The target was a helix-turn-helix transcriptional regulator from Alphaproteobacteria, possibly a single domain of it, and the binder was an 87-residue minibinder. Every structure and every change in binding was predicted, not measured.

Target sequence: MKKLLPTKAVREICGISEMTLWRWLHDDGLGFPKPVVIRNRRYWDADHIEAFRARVFRTALHGAQDAGRRAAS

Starting design: SLRQYKLILIKMIKIGMKLTDPKVRRKLRKIKRKIKRAKSKKELIKVAEEMKKLLEKLKKEDKEFKWIFSGMESIVNKLLKQIKAEQ

A model of the two together, with the target as the first chain:
């Protein structure tokens, strides 16, 4: 079942201020999930938020391997 | 290899700097410099242990970003284990 989180819940789960959430949303290299807008309010897929938290530092491993991965893929 | 370990740690730190606030970023920038300057696996182990202590301190002092520090700590611990096994 898809669970949608409003801004306040996302901020509480991530432990961040609204200004920090704004920075994360505007840093394309960070890959923070984009919200959907429903009746002029922002909502995030809860699974996407959890996936971001689980993967965000794993990109450090992938980025270091990108040159070698190009030859493989 | 020393170069690959440094690269992973530097990218990890850059992510942590993007995720956190200026106070934490300044502390992370200092340790990033030390990682860049390490010229041997032994030196890198010393700096990585220092980073581990910094992350533990930040988790206790800063209620914000705790999961971010834990994520960084996981990578540091994994790399320390690998580097030490090669010694």
């Amino acid at each position: 079942m898809k669970k949608l989180l409003p801004t306040k819940a996302v901020r509480e789960i991530c432990g961040i201020s609204e200004m920090t959430l704004w920075r994360w949303l505007h840093d394309d290299g960070l890959g923070f999930p984009k919200p959907v807008v429903i009746r002029n309010r922002r909502y995030w897929d809860a699974d996407h938020i959890e996936a971001f938290r689980a993967r965000v530092f794993r990109t450090a491993l992938h980025g270091a391997q990108d040159a070698g991965r190009r030859a493989a893929s | 290899s020393l170069r690959q370990y440094k690269l992973i740690l530097i990218k990890m730190i850059k992510i942590g700097m993007k995720l956190t606030d200026p106070k934490v970023r300044r502390k992370l920038r200092k340790i990033k410099r030390k990682i860049k300057r390490a010229k041997s696996k032994k030196e890198l182990i010393k700096v990585a242990e220092e980073m581990k202590k910094l992350l533990e301190k930040l988790k206790k002092e800063d209620k914000e970003f705790k999961w971010i520090f834990s994520g960084m700590e996981s990578i540091v611990n994994k790399l320390l284990k690998q580097i030490k096994a090669e010694q």

The design sat on the target mainly through helices 1 and 4. Binder Met12, Ile15, Leu19, Ile68, Met72 and Ile75 gathered around target Phe57, with Leu19 also reaching target Trp24, Leu30 and Val56. Binder Trp67 hydrogen-bonded to the backbone of target Cys14, and binder Phe65 rested on target Ile16. Binder Lys18 formed a salt bridge with target Asp27, while binder Arg25 lay near the like-charged target Arg23.

## Trial 1

Ile15→Thr changed a helix 1 residue that touched target Phe57 and Ala60. Following this swap, the complex showed improved predicted binding, and the variant became the current lead. Thr15 lay against target Val56 and Phe57, binder Ile8 gained target Ala60 and Gly63, and binder Lys11 moved from target Ala60 to Thr59. The smaller branched side chain may have let helix 1 settle differently in this design.

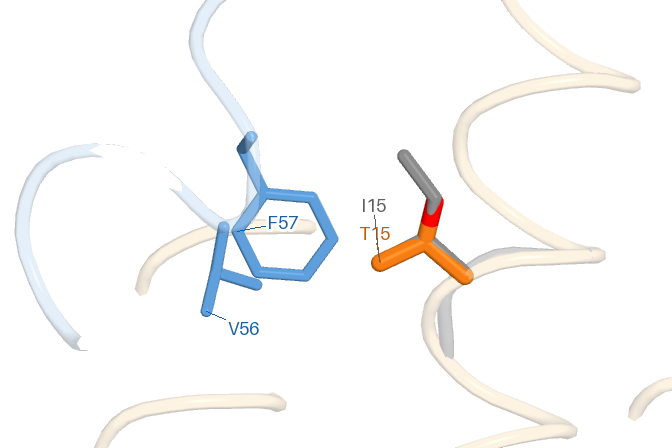
Ile15→Thr with the old binder laid onto the new pose, showing the old side chain in gray, the new one in orange and target Val56 and Phe57 in blue. The close-ups each come from a single predicted structure, whose polar contacts are dashed; some don't hold up in repeat predictions, and the text doesn't count them.

## Trial 2

Lys18→Val/Ile68→Tyr/Leu79→Tyr replaced the lysine on target Leu30, the isoleucine on target Trp24 and Phe57, and the leucine on target Ala64. Predicted effect on binding: a large impairment. The variant could not be placed reliably. Two bulky tyrosines may have crowded the interface, but no swap could be blamed individually.

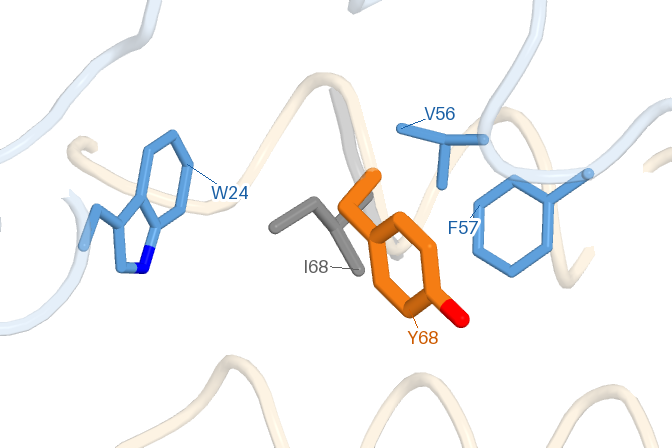
Ile68→Tyr laid onto the earlier pose, with target Trp24, Val56 and Phe57.

## Trial 3

Phe65→Tyr added a hydroxyl to a loop residue that touched target Ile16 and Thr20 and made a backbone hydrogen bond with target Gly15. In our computational screen, the swap was predicted to weaken binding. Tyr65 kept those contacts and added hydrogen bonds to target Thr20 and Arg23, which perhaps did not repay the cost of removing water from the hydroxyl.

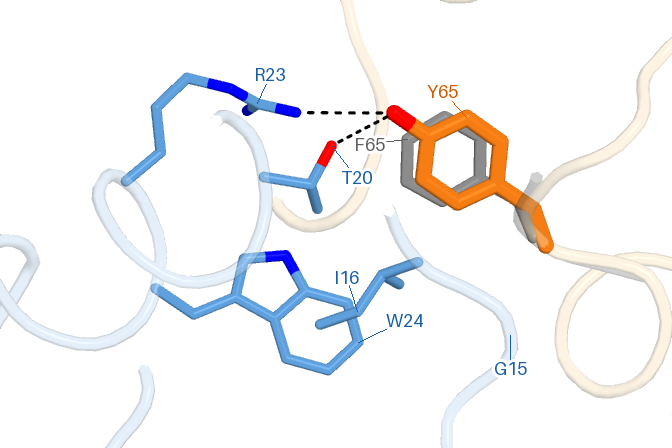
Phe65→Tyr with target Gly15, Ile16, Thr20, Arg23 and Trp24.

## Trial 4

We evaluated Glu64→Phe/Phe65→Tyr/Gly71→Tyr. Glu64 had touched target Ile16 and hydrogen-bonded to target Ser17 and Thr20, Phe65 had rested on target Ile16 and Thr20, and Gly71 had grazed target Phe57. This binder was predicted to bind more strongly than the current lead, and all three swaps were carried forward.

Phe64 covered target Gly15, Ile16 and Ser17, Tyr65 hydrogen-bonded to target Thr20, and both Tyr71 and binder Leu19 met target Phe57. Since Tyr65 alone had hurt, the gain probably came from one or both of the other new rings, or from the combination.

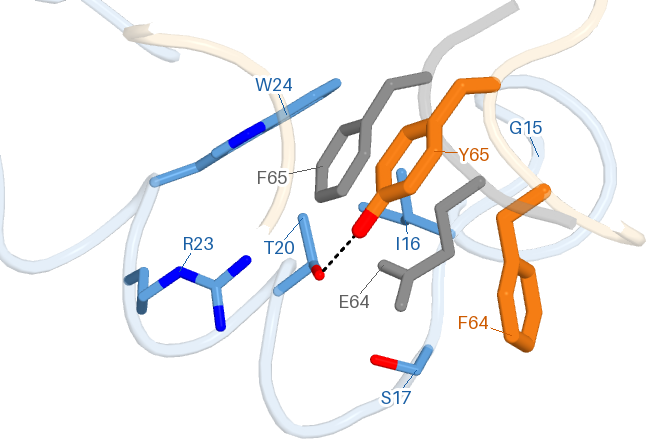
Glu64→Phe/Phe65→Tyr with target Gly15, Ile16, Ser17, Thr20, Arg23 and Trp24.

## Trial 5

Lys18→Thr/Ile75→Val shortened a lysine that now only brushed target Trp24, Asp27, Gly29 and Leu30, and an isoleucine on target Phe57. Following these swaps, the complex showed greatly impaired predicted binding. Thr18 made only glancing contacts, Val75 touched target Leu61 instead of Phe57, and binder Lys11 lost target Thr59. Thinner packing around Phe57 and shorter reach toward Asp27 could both have contributed.

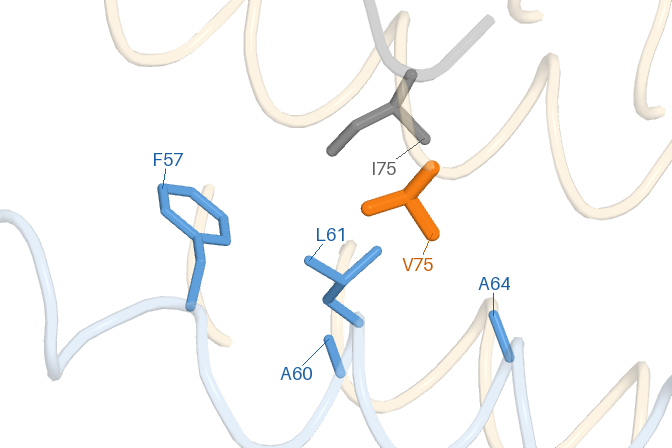
Ile75→Val with target Phe57, Ala60, Leu61 and Ala64.

## Trial 6

Leu19→Gln/Asp21→Glu replaced a leucine nestled among target Trp24, Leu30, Phe52, Val56 and Phe57, and an aspartate that skimmed target Arg23. Computed verdict on binding: a severe impairment. No dependable pose emerged. A polar amide in that hydrophobic pocket seemed the likelier cause, though it was not tested alone.

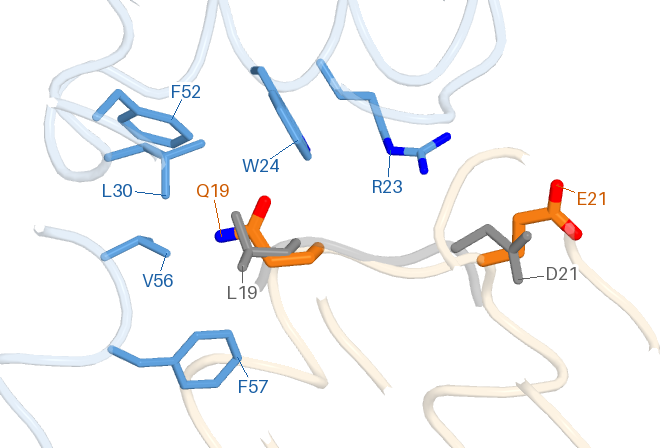
Leu19→Gln/Asp21→Glu laid onto the earlier pose, with target Arg23, Trp24, Leu30, Phe52, Val56 and Phe57.

## Trial 7

Tyr71→Met exchanged a helix 4 ring lying on target Phe57 for a flexible chain. In our screen, it was predicted to weaken binding. Met71 touched target Val56 and Phe57, but binder Lys11, Met12 and Thr15 lost target Thr59, Phe57 and Val56, respectively. Methionine may have disturbed the seating of helix 1.

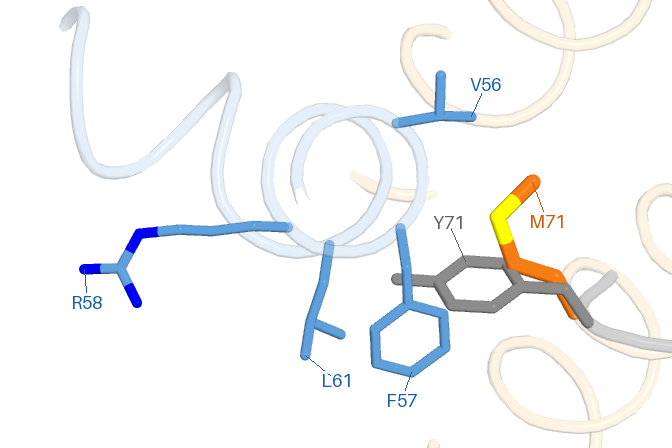
Tyr71→Met with target Val56, Phe57, Arg58 and Leu61.

## Trial 8

We evaluated Leu19→Trp/Tyr71→Ile, changing the leucine in the pocket beside target Trp24 and the tyrosine on target Phe57. This binder was predicted to bind far more weakly than the current lead. Its placement was uncertain. Tryptophan was plausibly too large for the pocket, although Ile71 may have added to the loss.

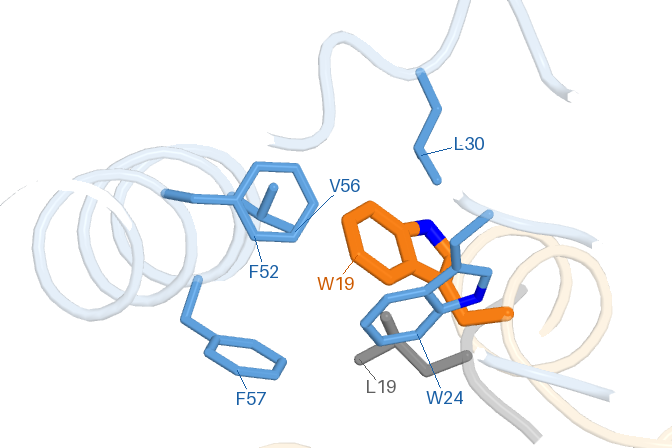
Leu19→Trp with target Trp24, Leu30, Phe52, Val56 and Phe57.

## Trial 9

Lys18→Arg/Gln82→Ala changed the lysine hovering near target Asp27 and a helix 4 glutamine with no lasting target contact. Following these swaps, the complex showed greatly improved predicted binding, and the variant became the current lead.

Arg18 formed a salt bridge with target Asp27 and lay against target Gly29 and Leu30. Ala82 met target Ala67, and binder Lys78 gained target Leu61. Arginine's longer reach probably suited the acidic loop, while alanine may have let the helices approach more closely. The two contributions were not separated.

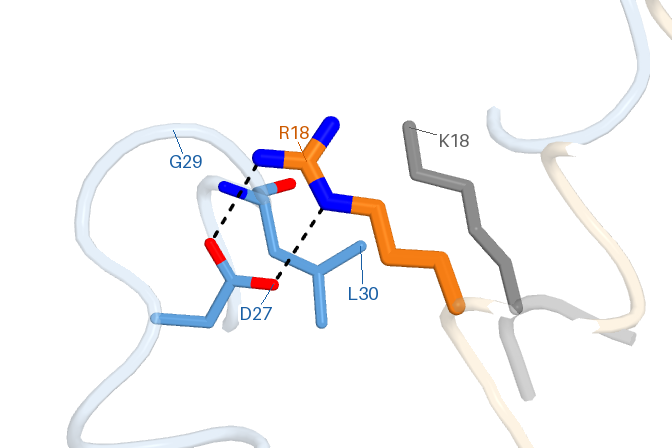
Lys18→Arg with target Asp27, Gly29 and Leu30.

## Trial 10

Arg18→Tyr/Trp67→Tyr/Ser74→Phe replaced the partner of target Asp27, a tryptophan on target Cys14, Arg53 and Val56, and a serine grazing target Leu61. Expected effect on binding: a large impairment. No trustworthy complex was obtained. Giving up the salt bridge and the tryptophan's hydrogen bond to the target backbone was a plausible explanation.

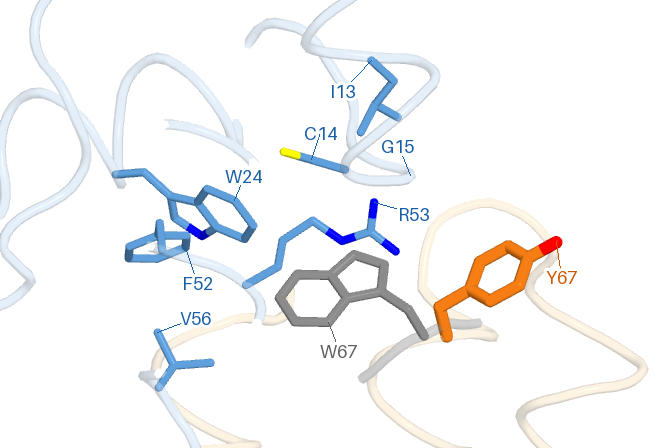
Trp67→Tyr laid onto the earlier pose, with target residues including Cys14, Trp24, Arg53 and Val56.

## Trial 11

Ser74→Met lengthened the helix 4 residue at the edge of target Leu61. In our screen, it was predicted to leave binding about unchanged, and it was not kept. Met74 made fuller contact with Leu61, but at this peripheral site the gain may only have offset the cost of ordering a flexible chain.

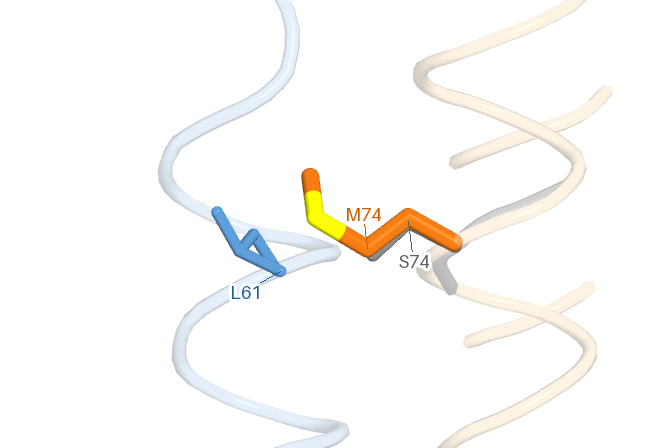
Ser74→Met with target Leu61.

## Trial 12

We evaluated Thr20→Asp/Trp67→Tyr/Ile68→Met. Binder Thr20 had brushed target Arg23, Trp67 had hydrogen-bonded to target Cys14, and Ile68 had spanned target Trp24 and Phe57. This binder was predicted to bind far more weakly than the current lead, and it found no convincing pose. Both variants carrying Tyr67 had now fared badly, which suggested a need for tryptophan without isolating it.

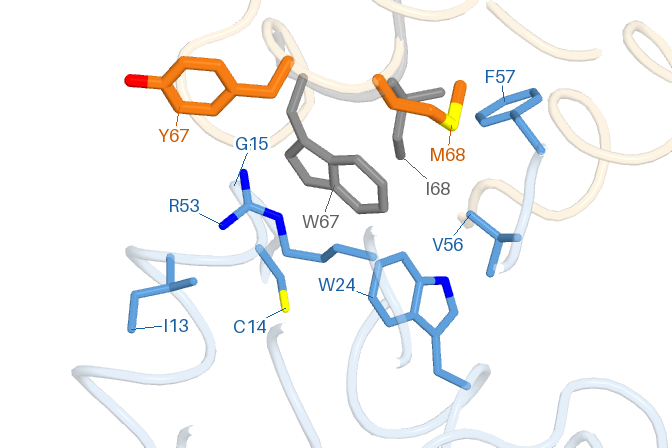
Trp67→Tyr/Ile68→Met laid onto the earlier pose, with target residues including Cys14, Trp24, Arg53, Val56 and Phe57.

## Trial 13

Ile35→Val/Tyr71→Ser trimmed a helix 2 residue with no persistent target contact and the ring on target Phe57. Predicted effect on binding: a probable wash, so the current lead stayed. Ser71 still touched Phe57. The ring therefore looked dispensable, and methionine's earlier penalty probably reflected its own fit more than lost aromatic contact.

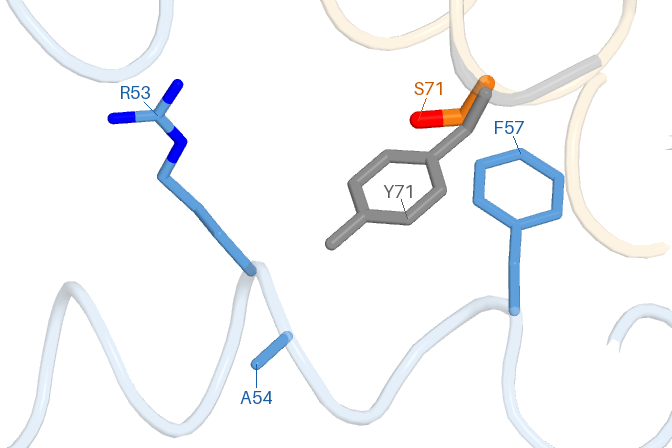
Tyr71→Ser with target Arg53, Ala54 and Phe57.

## Trial 14

Leu19→Ile/Tyr65→Gln/Ala82→Glu changed the pocket leucine, the tyrosine on target Ile16 and Thr20, and the alanine on target Ala67. Following these swaps, the complex showed sharply impaired predicted binding. Ile19 stayed in the pocket but missed target Phe52. Gln65 held only target Gly15, binder Phe64 lost target Ile16, and Glu82 shifted to target Gly68. Packing seemed to have eroded at all three sites.

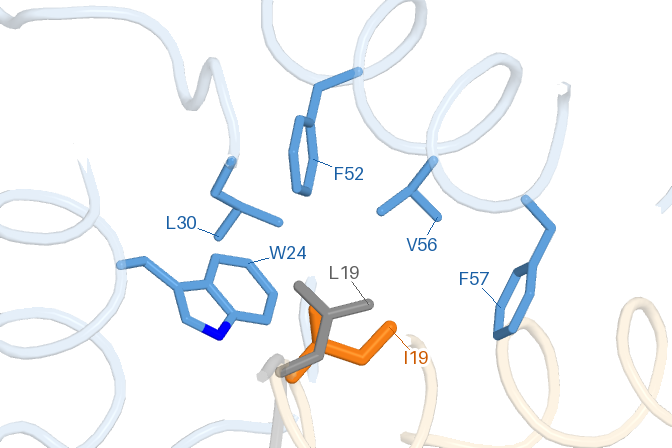
Leu19→Ile with target Trp24, Leu30, Phe52, Val56 and Phe57.

## Trial 15

Lys11→Gln/Tyr65→Arg replaced a lysine on target Thr59 and the tyrosine contacting target Gly15, Ile16 and Thr20. In our screen, the pair was predicted to weaken binding greatly. Gln11 kept Thr59, whereas Arg65 touched only Gly15 and lacked both of the tyrosine's hydrogen bonds. Binder Phe64 also lost target Ile16 and Ser17, pointing to a loosened loop as the likely cause.

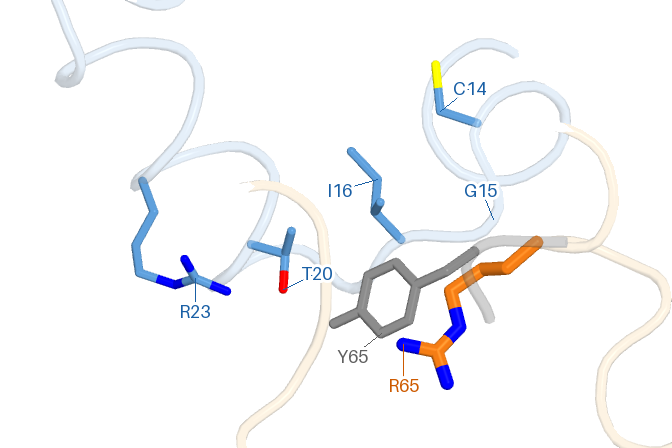
Tyr65→Arg with target Cys14, Gly15, Ile16, Thr20 and Arg23.

## Trial 16

We evaluated Tyr5→Leu/Thr15→Ser. Tyr5 had rested on target Ala67, and Thr15 on target Val56 and Phe57. This binder was predicted to bind more weakly than the current lead. Leu5 scarcely reached Ala67, and Ser15 traded packing against Val56 for a hydrogen bond to its backbone. Lost nonpolar contact at either site could have explained the decline.

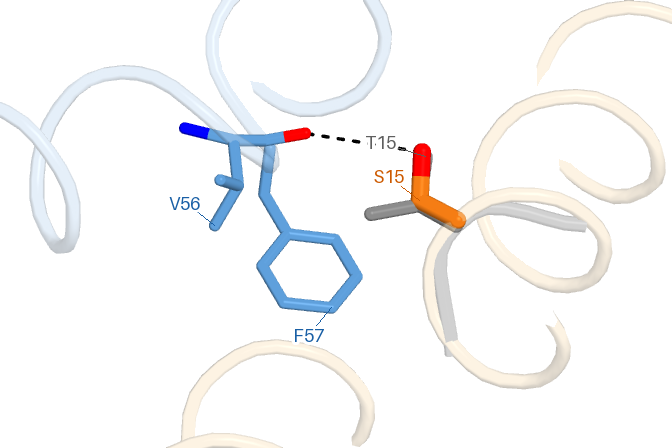
Thr15→Ser with target Val56 and Phe57.

## Trial 17

Ile75→Lys/Lys78→Leu altered helix 4, where Ile75 touched target Phe57, Ala60 and Leu61, and Lys78 touched target Leu61, Ala64 and Gln65. Following these swaps, the complex showed impaired predicted binding. Neither new residue held a stable target contact, and binder Tyr5 and Ile8 lost theirs too. A charge facing the hydrophobic patch may have pushed the target helix away.

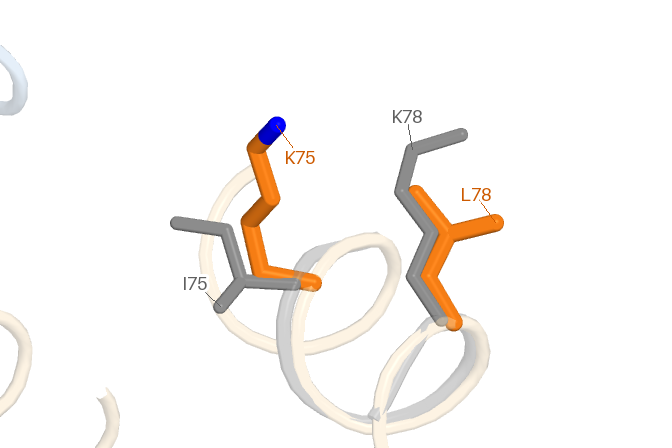
Ile75→Lys/Lys78→Leu with the old binder laid onto the new pose and no target residue near enough to draw.

## Trial 18

Thr15→Ile restored the starting residue at a position touching target Val56 and Phe57. Predicted effect on binding: a probable wash, and Thr15 stayed. Ile15 kept both contacts, while binder Trp67 gained target Trp24 and binder Leu19 lost target Phe52. Threonine's early advantage apparently depended on the surrounding sequence.

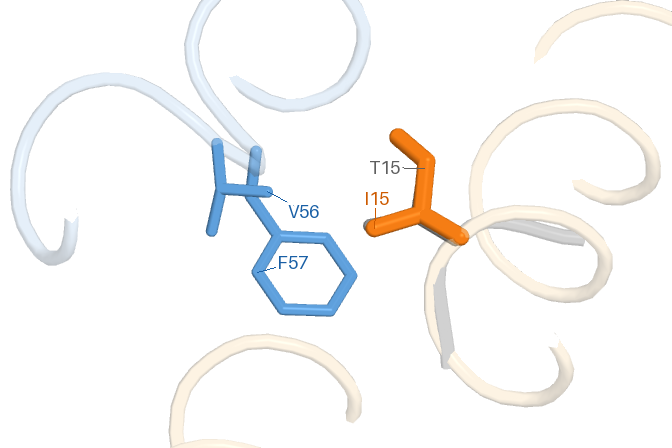
Thr15→Ile with target Val56 and Phe57.

## The final design

The best design came from trial 9 and carried Ile15→Thr/Lys18→Arg/Glu64→Phe/Phe65→Tyr/Gly71→Tyr/Gln82→Ala. It was predicted to bind far better than the start, with a confidently modelled interface.

Final sequence: SLRQYKLILIKMIKTGMRLTDPKVRRKLRKIKRKIKRAKSKKELIKVAEEMKKLLEKLKKEDKFYKWIFSYMESIVNKLLKAIKAEQ

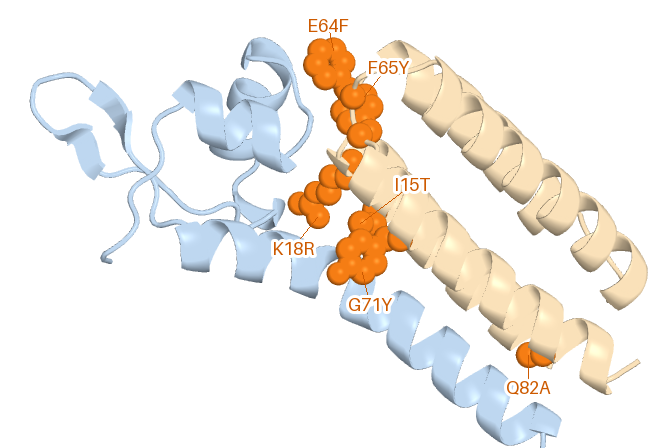
The final complex, with the target in pale blue, the binder in pale orange and side chains that differ from the start as orange spheres.

## What this target wants

The predictions favored a hydrophobic cluster around target Phe57 and Trp24, supplied by binder Met12, Leu19, Ile68, Met72 and Ile75. Leucine looked best at position 19, since polar, larger and differently branched replacements all fared far worse, though always alongside other swaps. Position 15 accepted either threonine or isoleucine.

Around that core, they favored binder Arg18 facing target Asp27, Trp67 bonded to the backbone of target Cys14, and aromatic rings at binder positions 64 and 65 over target Ile16. A small Ala82 suited the approach to target Ala67. These preferences came mostly from combined swaps. Binder positions 71 and 74 were less demanding, with tyrosine or serine serving at 71 and serine or methionine at 74.

The predictions argued against methionine at binder position 71, flexible polar residues at 65, and a shorter or charged side chain at 75. New hydrogen bonds alone did not ensure a predicted gain, and preserving close nonpolar packing was the more reliable guide.